Researcher: The target is an HTH luxR-type domain-containing protein from unclassified Candidatus Gastranaerophilales.

Target sequence: MATKLTKREFDILMRACWSDADTANQLNLAPTTVRNYWVALFRKLQVNNKAMAAIKAMRLGLISIYHFII

Starting binder: MEPVKRSELRFSKDMQELFDGAKDPLVPKLVVHYAAGQVQGRGEGVVNLVRDMYNSVKAQGKDPELLRIVKRVLEVFEKDFKARHQ

Backbone model:
């Protein structure tokens, strides 16, 4: 595995099923800050949407089964 | 937000078959994600995410193996969701 994510990037990615507003509320961030984290994630994972980001992260082992936030 | 415990997860027969037979690590992670979502009342959100995965992979047209995988996962989750919420 070559890709490293920051703690906050993990927090965002684990909430791929959530809206940016709900994610922002849970993490005590502004919604625009959450969107900026998604932009950074898209660049690191070389994807253009949350669905593809989640696929790549799960395949690469960046997210443990026990770290999913539902 | 409290994490969902492993003992709370419920797998349908089709979900268990997906989990046990998977060659791609995406599949068991999605199965657990969906099962945990059902415990917390967010299972529909996971079905929607998998549908978005299917549509994205189909539109990109670059990975027919992944398309088959995500299509099958979506079918199983849609069936399970409907069965639980009739």
């Amino acid at each position: 595995m070559a890709t490293k994510l920051t703690k906050r990037e993990f927090d965002i990615l684990m909430r791929a099923c959530w809206s940016d507003a709900d994610t922002a509320n849970q993490l005590n961030l502004a919604p625009t800050t959450v969107r900026n984290y998604w932009v950074a994630l898209f660049r690191k994972l070389q994807v253009n949407n949350k669905a593809m980001a989640a696929i790549k992260a799960m395949r690469l082992g960046l997210i443990s089964i026990y770290h999913f936030i539902i | 937000m409290e994490p969902v415990k492993r003992s709370e997860l419920r797998f349908s027969k089709d979900m268990q078959e997906l989990f046990d037979g998977a060659k791609d690590p995406l599949v068991p992670k999605l199965v657990v994600h969906y099962a945990a979502g059902q415990v917390q009342g967010r299972g529909e959100g996971v079905v929607n995410l998998v549908r978005d995965m299917y549509n994205s992979v189909k539109a990109q047209g670059k990975d027919p193996e992944l398309l088959r995988i995500v299509k099958r996962v979506l079918e199983v989750f849609e069936k399970d969701f409907k069965a639980r919420h009739q």

Modeller: Every structure and outcome here comes from computation, not measurement.

Researcher: The starting binder is the reference, our best design so far. What happens with His33Arg, Ala36Pro and Arg42Glu? His33 touches target Phe68, Arg42 touches target Trp18, and Ala36 has no steady partner.

Modeller: The variant is predicted to bind far more weakly. No reliable pose emerges, so its contacts are unknown. Proline may disrupt the second helix, and either new charge could suit an aromatic neighbour poorly.

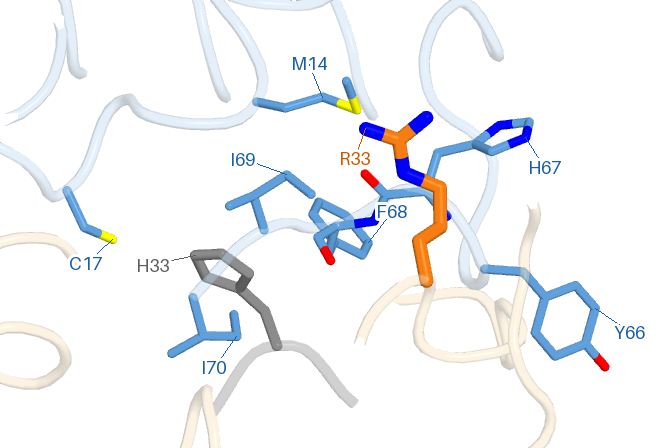
His33Arg overlaid on the reference pose near target Cys17 and Phe68, with the old side chain gray, the new one orange and target residues blue. Throughout, dashed lines are the polar contacts of just the one model drawn; the text follows the consensus of the predictions, so the two can differ.

Researcher: What about Met1Ala, Leu49Pro and Gln60Ile? Met1 meets target Trp18, Leu49 target Cys17 and Ala51, and Gln60 target Met52.

Modeller: The predicted effect is strongly negative, and the pose is uncertain. Proline lacks the backbone hydrogen-bond donor a helix needs, making it a plausible culprit within the third helix.

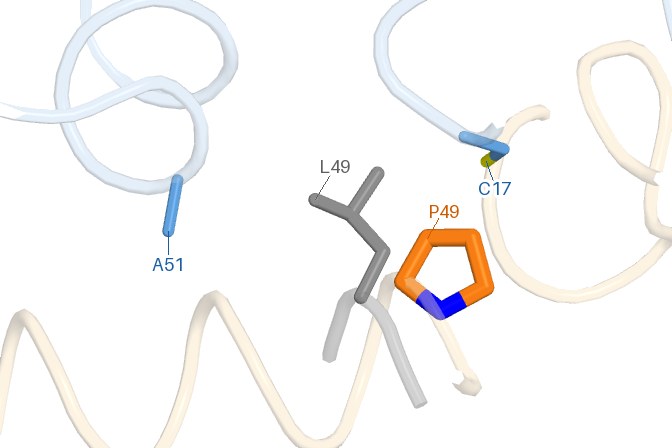
Leu49Pro overlaid on the reference pose beside target Cys17 and Ala51.

Researcher: And Ser56Met with Leu66Val? Ser56 hydrogen-bonds to target Asn49 and touches target Met52, while Leu66 leans on target Arg59.

Modeller: They are predicted to destabilize the complex greatly, leaving no trustworthy pose. Methionine cannot replace serine's hydroxyl, and valine has less reach than leucine; either could matter.

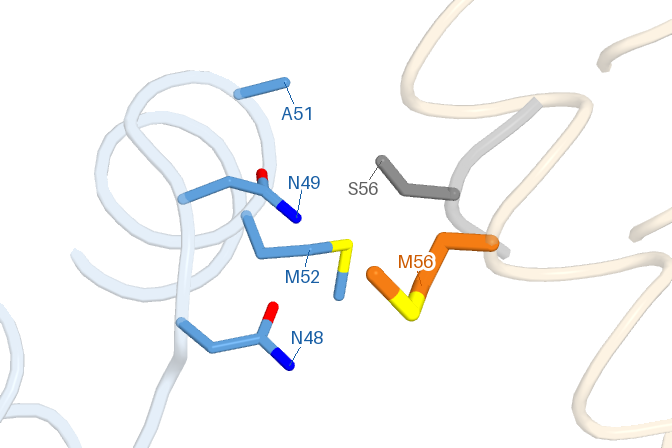
Ser56Met near target Asn49 and Met52.

Researcher: Suppose Leu66Val comes with Arg42Trp, changing the contacts with target Arg59 and Trp18 respectively?

Modeller: Predicted binding is much weaker, without a dependable pose. Two tryptophans can stack, but only with the right geometry. Since Leu66Val recurs, I cannot single out Arg42Trp.

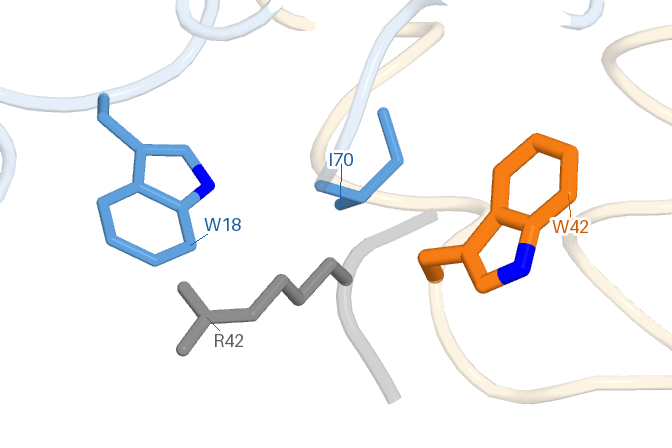
Arg42Trp near target Trp18 and Ile70.

Researcher: How do Leu26Arg and Pro28Leu fare? In the second helix, Leu26 rests on target Ile55 and Met58, and Pro28 grazes target Ile65.

Modeller: The pair has a large negative predicted effect. The pose is unresolved, but arginine would bring charge onto a hydrophobic patch, near the like-charged target Arg59.

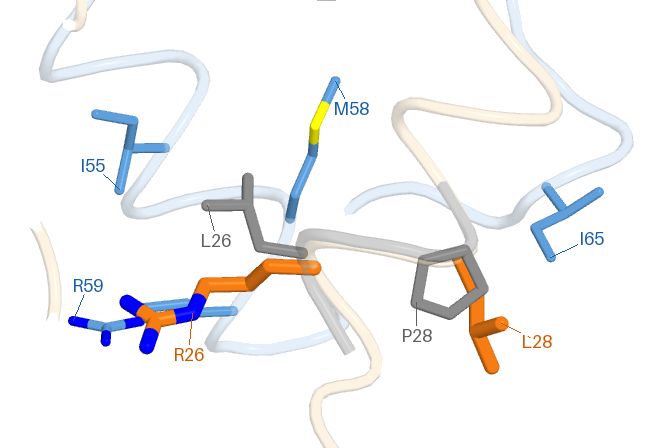
Leu26Arg and Pro28Leu overlaid on the reference pose near target Ile55, Met58, Arg59 and Ile65.

Researcher: Next are Pro25Phe and Met53Lys. Pro25 has no lasting contact, and Met53 covers target Ala51, Ala54 and Ile55. What is predicted?

Modeller: Much weaker binding, with no credible placement. Burying lysine's charge against those nonpolar residues is probably costly, and losing proline may also unsettle the start of the second helix.

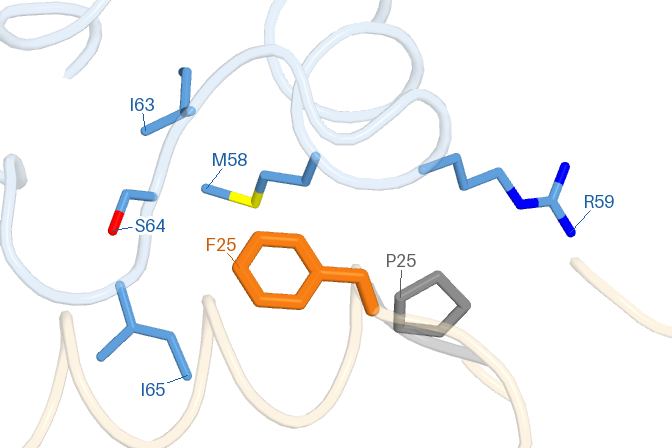
Pro25Phe overlaid on the reference pose near target Met58 and Arg59.

Researcher: What of Asp24Thr with Val57Ile? Asp24, in a loop, forms a salt bridge with target Arg59, and Val57 touches target Met52.

Modeller: This step is predicted to destabilize the complex severely, and its pose is unreliable. Threonine cannot make the salt bridge, though isoleucine's extra bulk might contribute too.

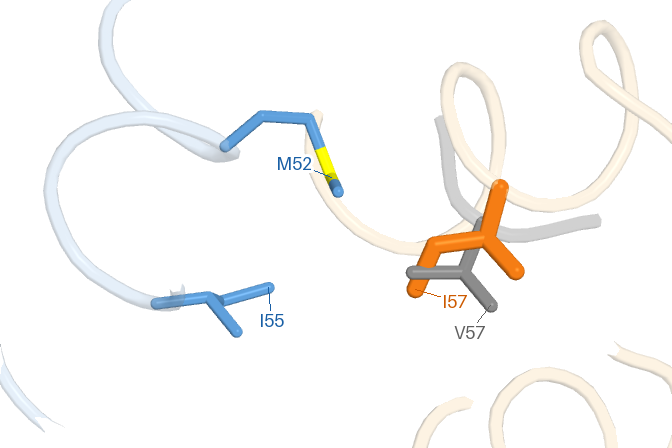
Val57Ile beside target Met52 and Ile55.

Researcher: And Arg42Gln with Gln60Glu, where the old residues touch target Trp18 and Met52 respectively?

Modeller: The predicted effect is plainly negative, though milder than before. The pose remains doubtful. Arginine's long, positively charged side chain can lie along an aromatic ring, which glutamine may imitate poorly.

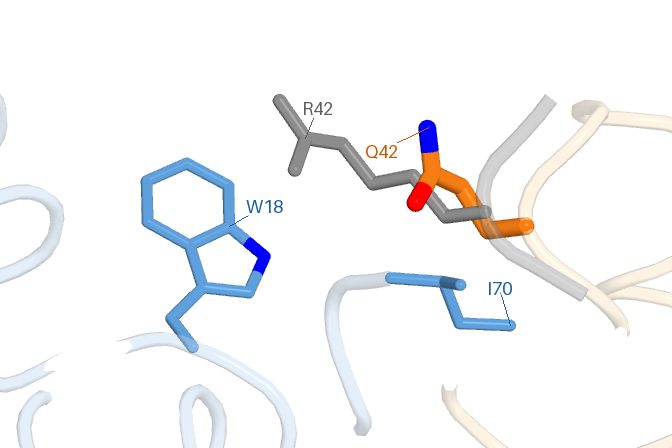
Arg42Gln near target Trp18 and Ile70.

Researcher: What if Asp24Gln and Arg42Asp replace the residues contacting target Arg59 and Trp18?

Modeller: That design is predicted to bind far more weakly, with no convincing pose. It loses one charge suited to an arginine and another suited to an aromatic ring. Both may matter, but neither is tested alone.

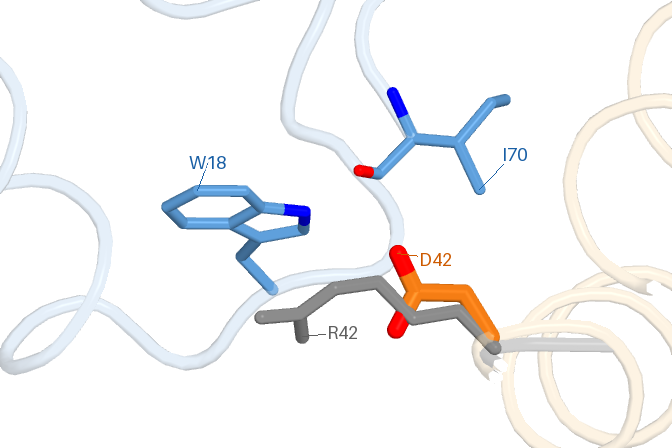
Arg42Asp overlaid on the reference pose near target Trp18 and Ile70.

Researcher: How about Leu26Gln and Asp63Glu? Leu26 sits on target Ile55 and Met58, and Asp63, in a loop, also salt-bridges to target Arg59.

Modeller: Predicted binding drops sharply, and the pose is unclear. Glutamate keeps the charge, though with a longer reach. As with Leu26Arg, a polar group on the hydrophobic patch is the likelier problem.

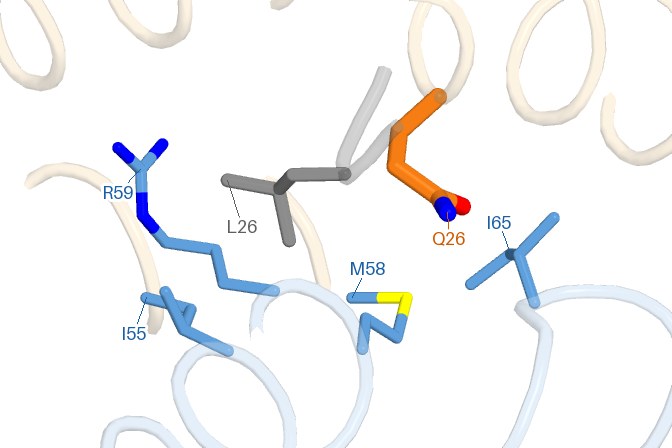
Leu26Gln near target Ile55 and Met58.

Researcher: What do Arg6His, Val32Ala and Leu49Ile do? Arg6 touches and hydrogen-bonds to target Tyr66, Val32 meets target Ile65, and Leu49 meets target Cys17 and Ala51.

Modeller: Together they are predicted to destabilize the complex greatly. No pose is firm enough to interpret. Histidine and alanine are shorter, and isoleucine branches closer to the backbone, so several fits may loosen at once.

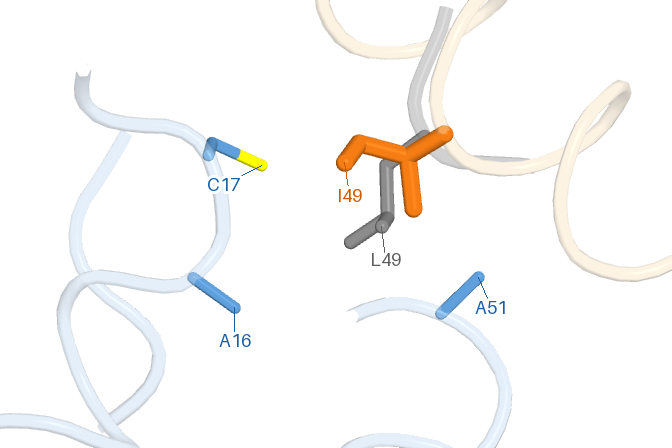
Leu49Ile near target Ala16, Cys17 and Ala51.

Researcher: And Arg6Tyr with Asp52Gly? Arg6 bonds to target Tyr66, while Asp52 only brushes target Ala51.

Modeller: The predicted effect is strongly negative, again without a reliable pose. Flexible glycine could weaken the third helix, and tyrosine may not reproduce arginine's hydrogen bond.

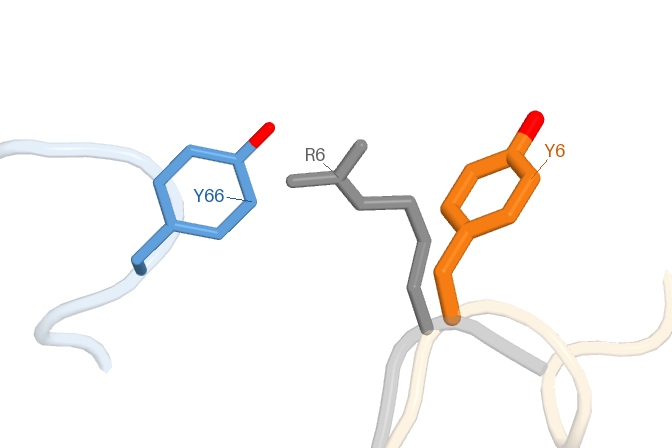
Arg6Tyr overlaid on the reference pose beside target Tyr66.

Researcher: What about His33Met with Gly45Ala? His33 lies against target Phe68, and Gly45, in the third helix, grazes target Cys17.

Modeller: This variant is predicted to bind far more tightly and becomes the reference. Met33 touches target Cys17 and Ile70 as well as Phe68, while Ala45 still only grazes Cys17. Binder Val32 gains target Tyr66, and binder Arg42 hydrogen-bonds to the Cys17 backbone. Flexible, nonpolar methionine probably fits this hydrophobic patch better than histidine or arginine, and alanine may steady the helix. Their shares cannot be separated.

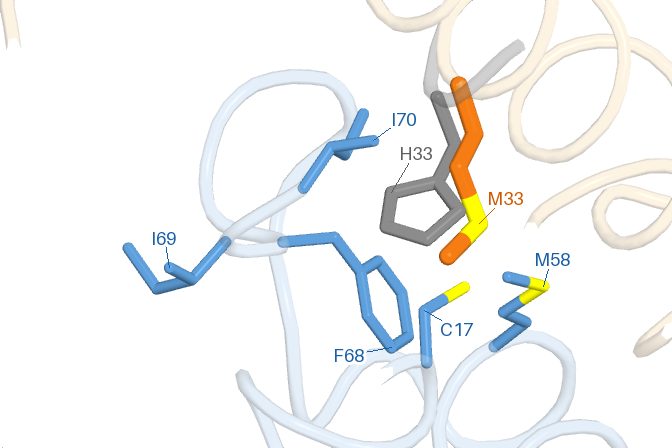
His33Met among target Cys17, Phe68 and Ile70.

Researcher: On that reference, what do Arg6Tyr, Leu30Ile and Leu66Phe do? The old residues contact target Tyr66, Met58 and Arg59 respectively.

Modeller: They are predicted to destabilize the complex substantially. Tyr6 loses the hydrogen bond, both it and Ile30 hardly reach their partners, and Phe66 lies on target Ile55. Binder Leu26 and Met33 gain contacts, but Lys29 leaves target Met58, Met53 leaves target Ala54, and Arg42 loses its backbone bond. The altered shapes seem to disturb packing across the interface.

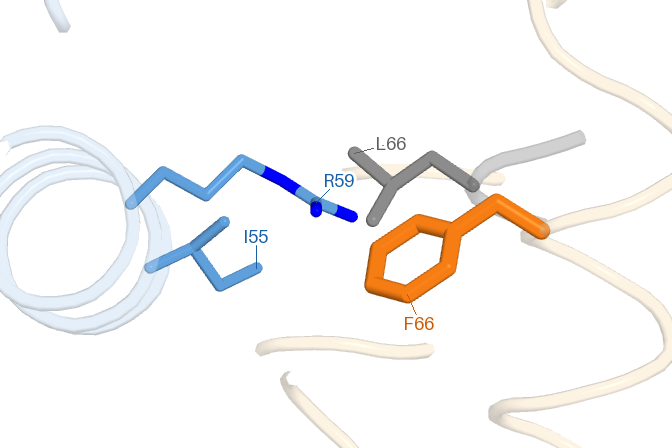
Leu66Phe near target Ile55 and Arg59.

Researcher: And Lys29Ala, Gly37Ala and Gln60Glu? Lys29 touches target Met58 and Ile65 and hydrogen-bonds to the backbone of target Met58 and Ile63. Gly37 grazes target Ile70, and Gln60 now just brushes target Asn48 and Met52.

Modeller: The predicted effect is strongly positive, so all three join His33Met and Gly45Ala in the reference. Ala29 keeps only Met58, Ala37 has no steady partner, and Glu60 skims Met52. Binder Pro3 now settles on target Phe68, Ile69 and Ile70, although the contacts gained with Tyr66, Ile70 and the Cys17 backbone go.

Alanine may firm up the second helix, and Pro3's packing may outweigh the lost bonds, but the mutated residues' own contacts do not explain the gain. Gln60Glu also accompanied Arg42Gln, so it does not help in every combination or is outweighed there.

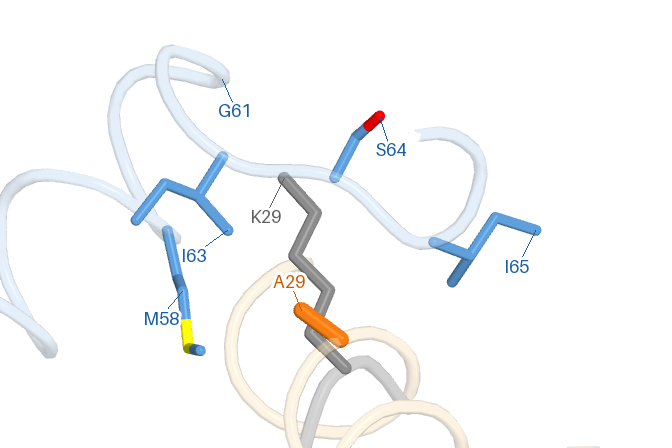
Lys29Ala near target Met58, Ile63 and Ile65.

Researcher: What follows from Met1Asp and Leu30Phe? Met1 now rests on target Phe68, and Leu30 on target Met58.

Modeller: The design is predicted to bind much more weakly. Asp1 has no steady contact, Phe30 touches target Met58 and Ile65, and the pose shifts. Binder Ala29 and Met33 gain contacts, but Pro3 leaves the target's last three residues. Charge may dislodge the binder's N-terminus, or position 30 may need leucine's shape.

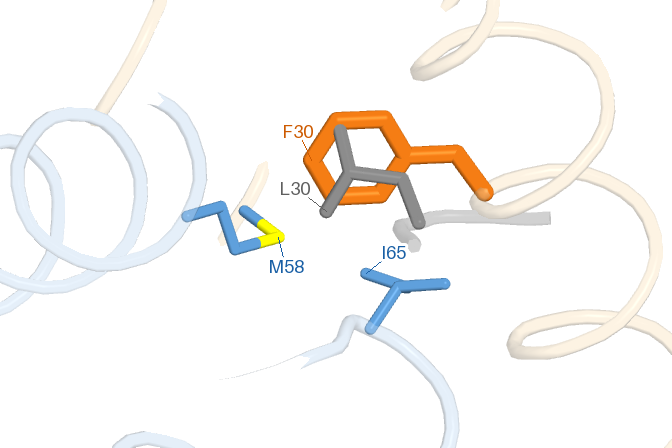
Leu30Phe beside target Met58 and Ile65.

Researcher: How about Ala45Arg with Leu49Ala? Ala45 now sits against target Cys17, and Leu49 against target Ala16, Cys17 and Ala51.

Modeller: A large negative effect is predicted. Arg45 touches target Ile70 and hydrogen-bonds to its backbone, while Ala49 scarcely reaches Cys17. The pose moves, binder Val46 meets Ile70, and Pro3 loses its contacts. The new bond apparently cannot make up for the lost packing. As with proline and isoleucine, leucine's reach may be missing at 49.

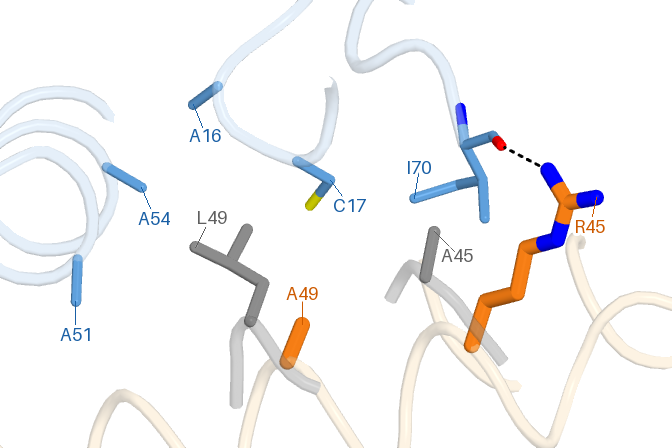
Leu49Ala and Ala45Arg near target Cys17, Ala51 and Ile70.

Researcher: And Leu9Lys with Glu60Lys? Leu9, in the N-terminal loop, touches target Ile69, and Glu60 skims target Met52.

Modeller: They are predicted to destabilize the complex greatly. Lys9 has no steady partner, and Lys60 still only skims Met52. Binder Met33 and Arg42 touch target Ile70, and Arg42 regains its backbone bond, but Pro3 again detaches. Leu9 may help anchor the loop, although the charge reversal at 60 could also matter.

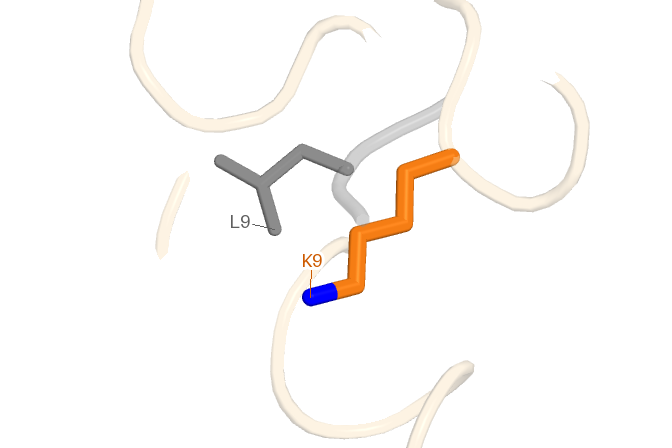
Leu9Lys with the old binder overlaid on the new pose, and no target residue close enough to draw.

Researcher: Which design is best overall?

Modeller: The one carrying Lys29Ala, His33Met, Gly37Ala, Gly45Ala and Gln60Glu. It is predicted to bind far more tightly than the start, with a confidently modelled interface.

Final binder: MEPVKRSELRFSKDMQELFDGAKDPLVPALVVMYAAAQVQGRGEAVVNLVRDMYNSVKAEGKDPELLRIVKRVLEVFEKDFKARHQ

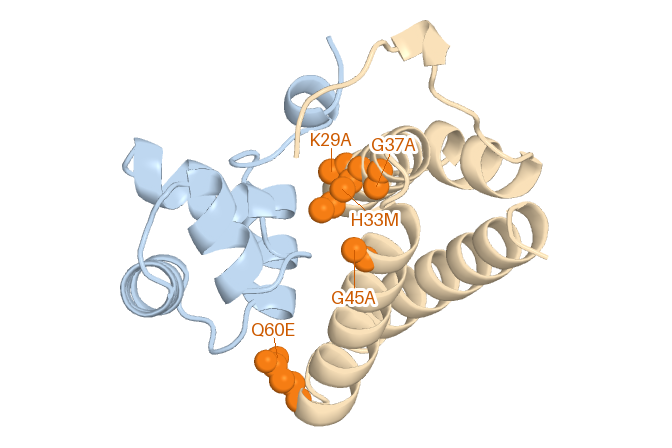
The final complex, with the target pale blue, the binder pale orange and the mutated side chains as orange spheres.

Researcher: What does this target want from a binder?

Modeller: The predictions favor a mostly hydrophobic face on intact helices, though every step combines mutations, so individual roles are inferred. Binder Leu26, Ala29 and Leu30 cover target Met58, Val32 meets target Ile65, and flexible Met33 spans target Cys17 and Phe68. Leu49 and Met53 supply long nonpolar side chains around target Ala51, while Val57 meets target Met52 and Leu66 meets target Ile55 and Arg59.

They also favor acidic residues at binder positions 24 and 63 for target Arg59, serine's hydroxyl at 56 for target Asn49, and arginine at 42 for target Trp18. Binder Met1, Pro3 and Leu9 pack around the target's C-terminus, where Val4 forms backbone hydrogen bonds with target Phe68 and Ile70.

They disfavor polar or charged groups on the hydrophobic patches, proline or glycine within helices, reshaping the interface leucines, and changes that release the binder's N-terminal loop.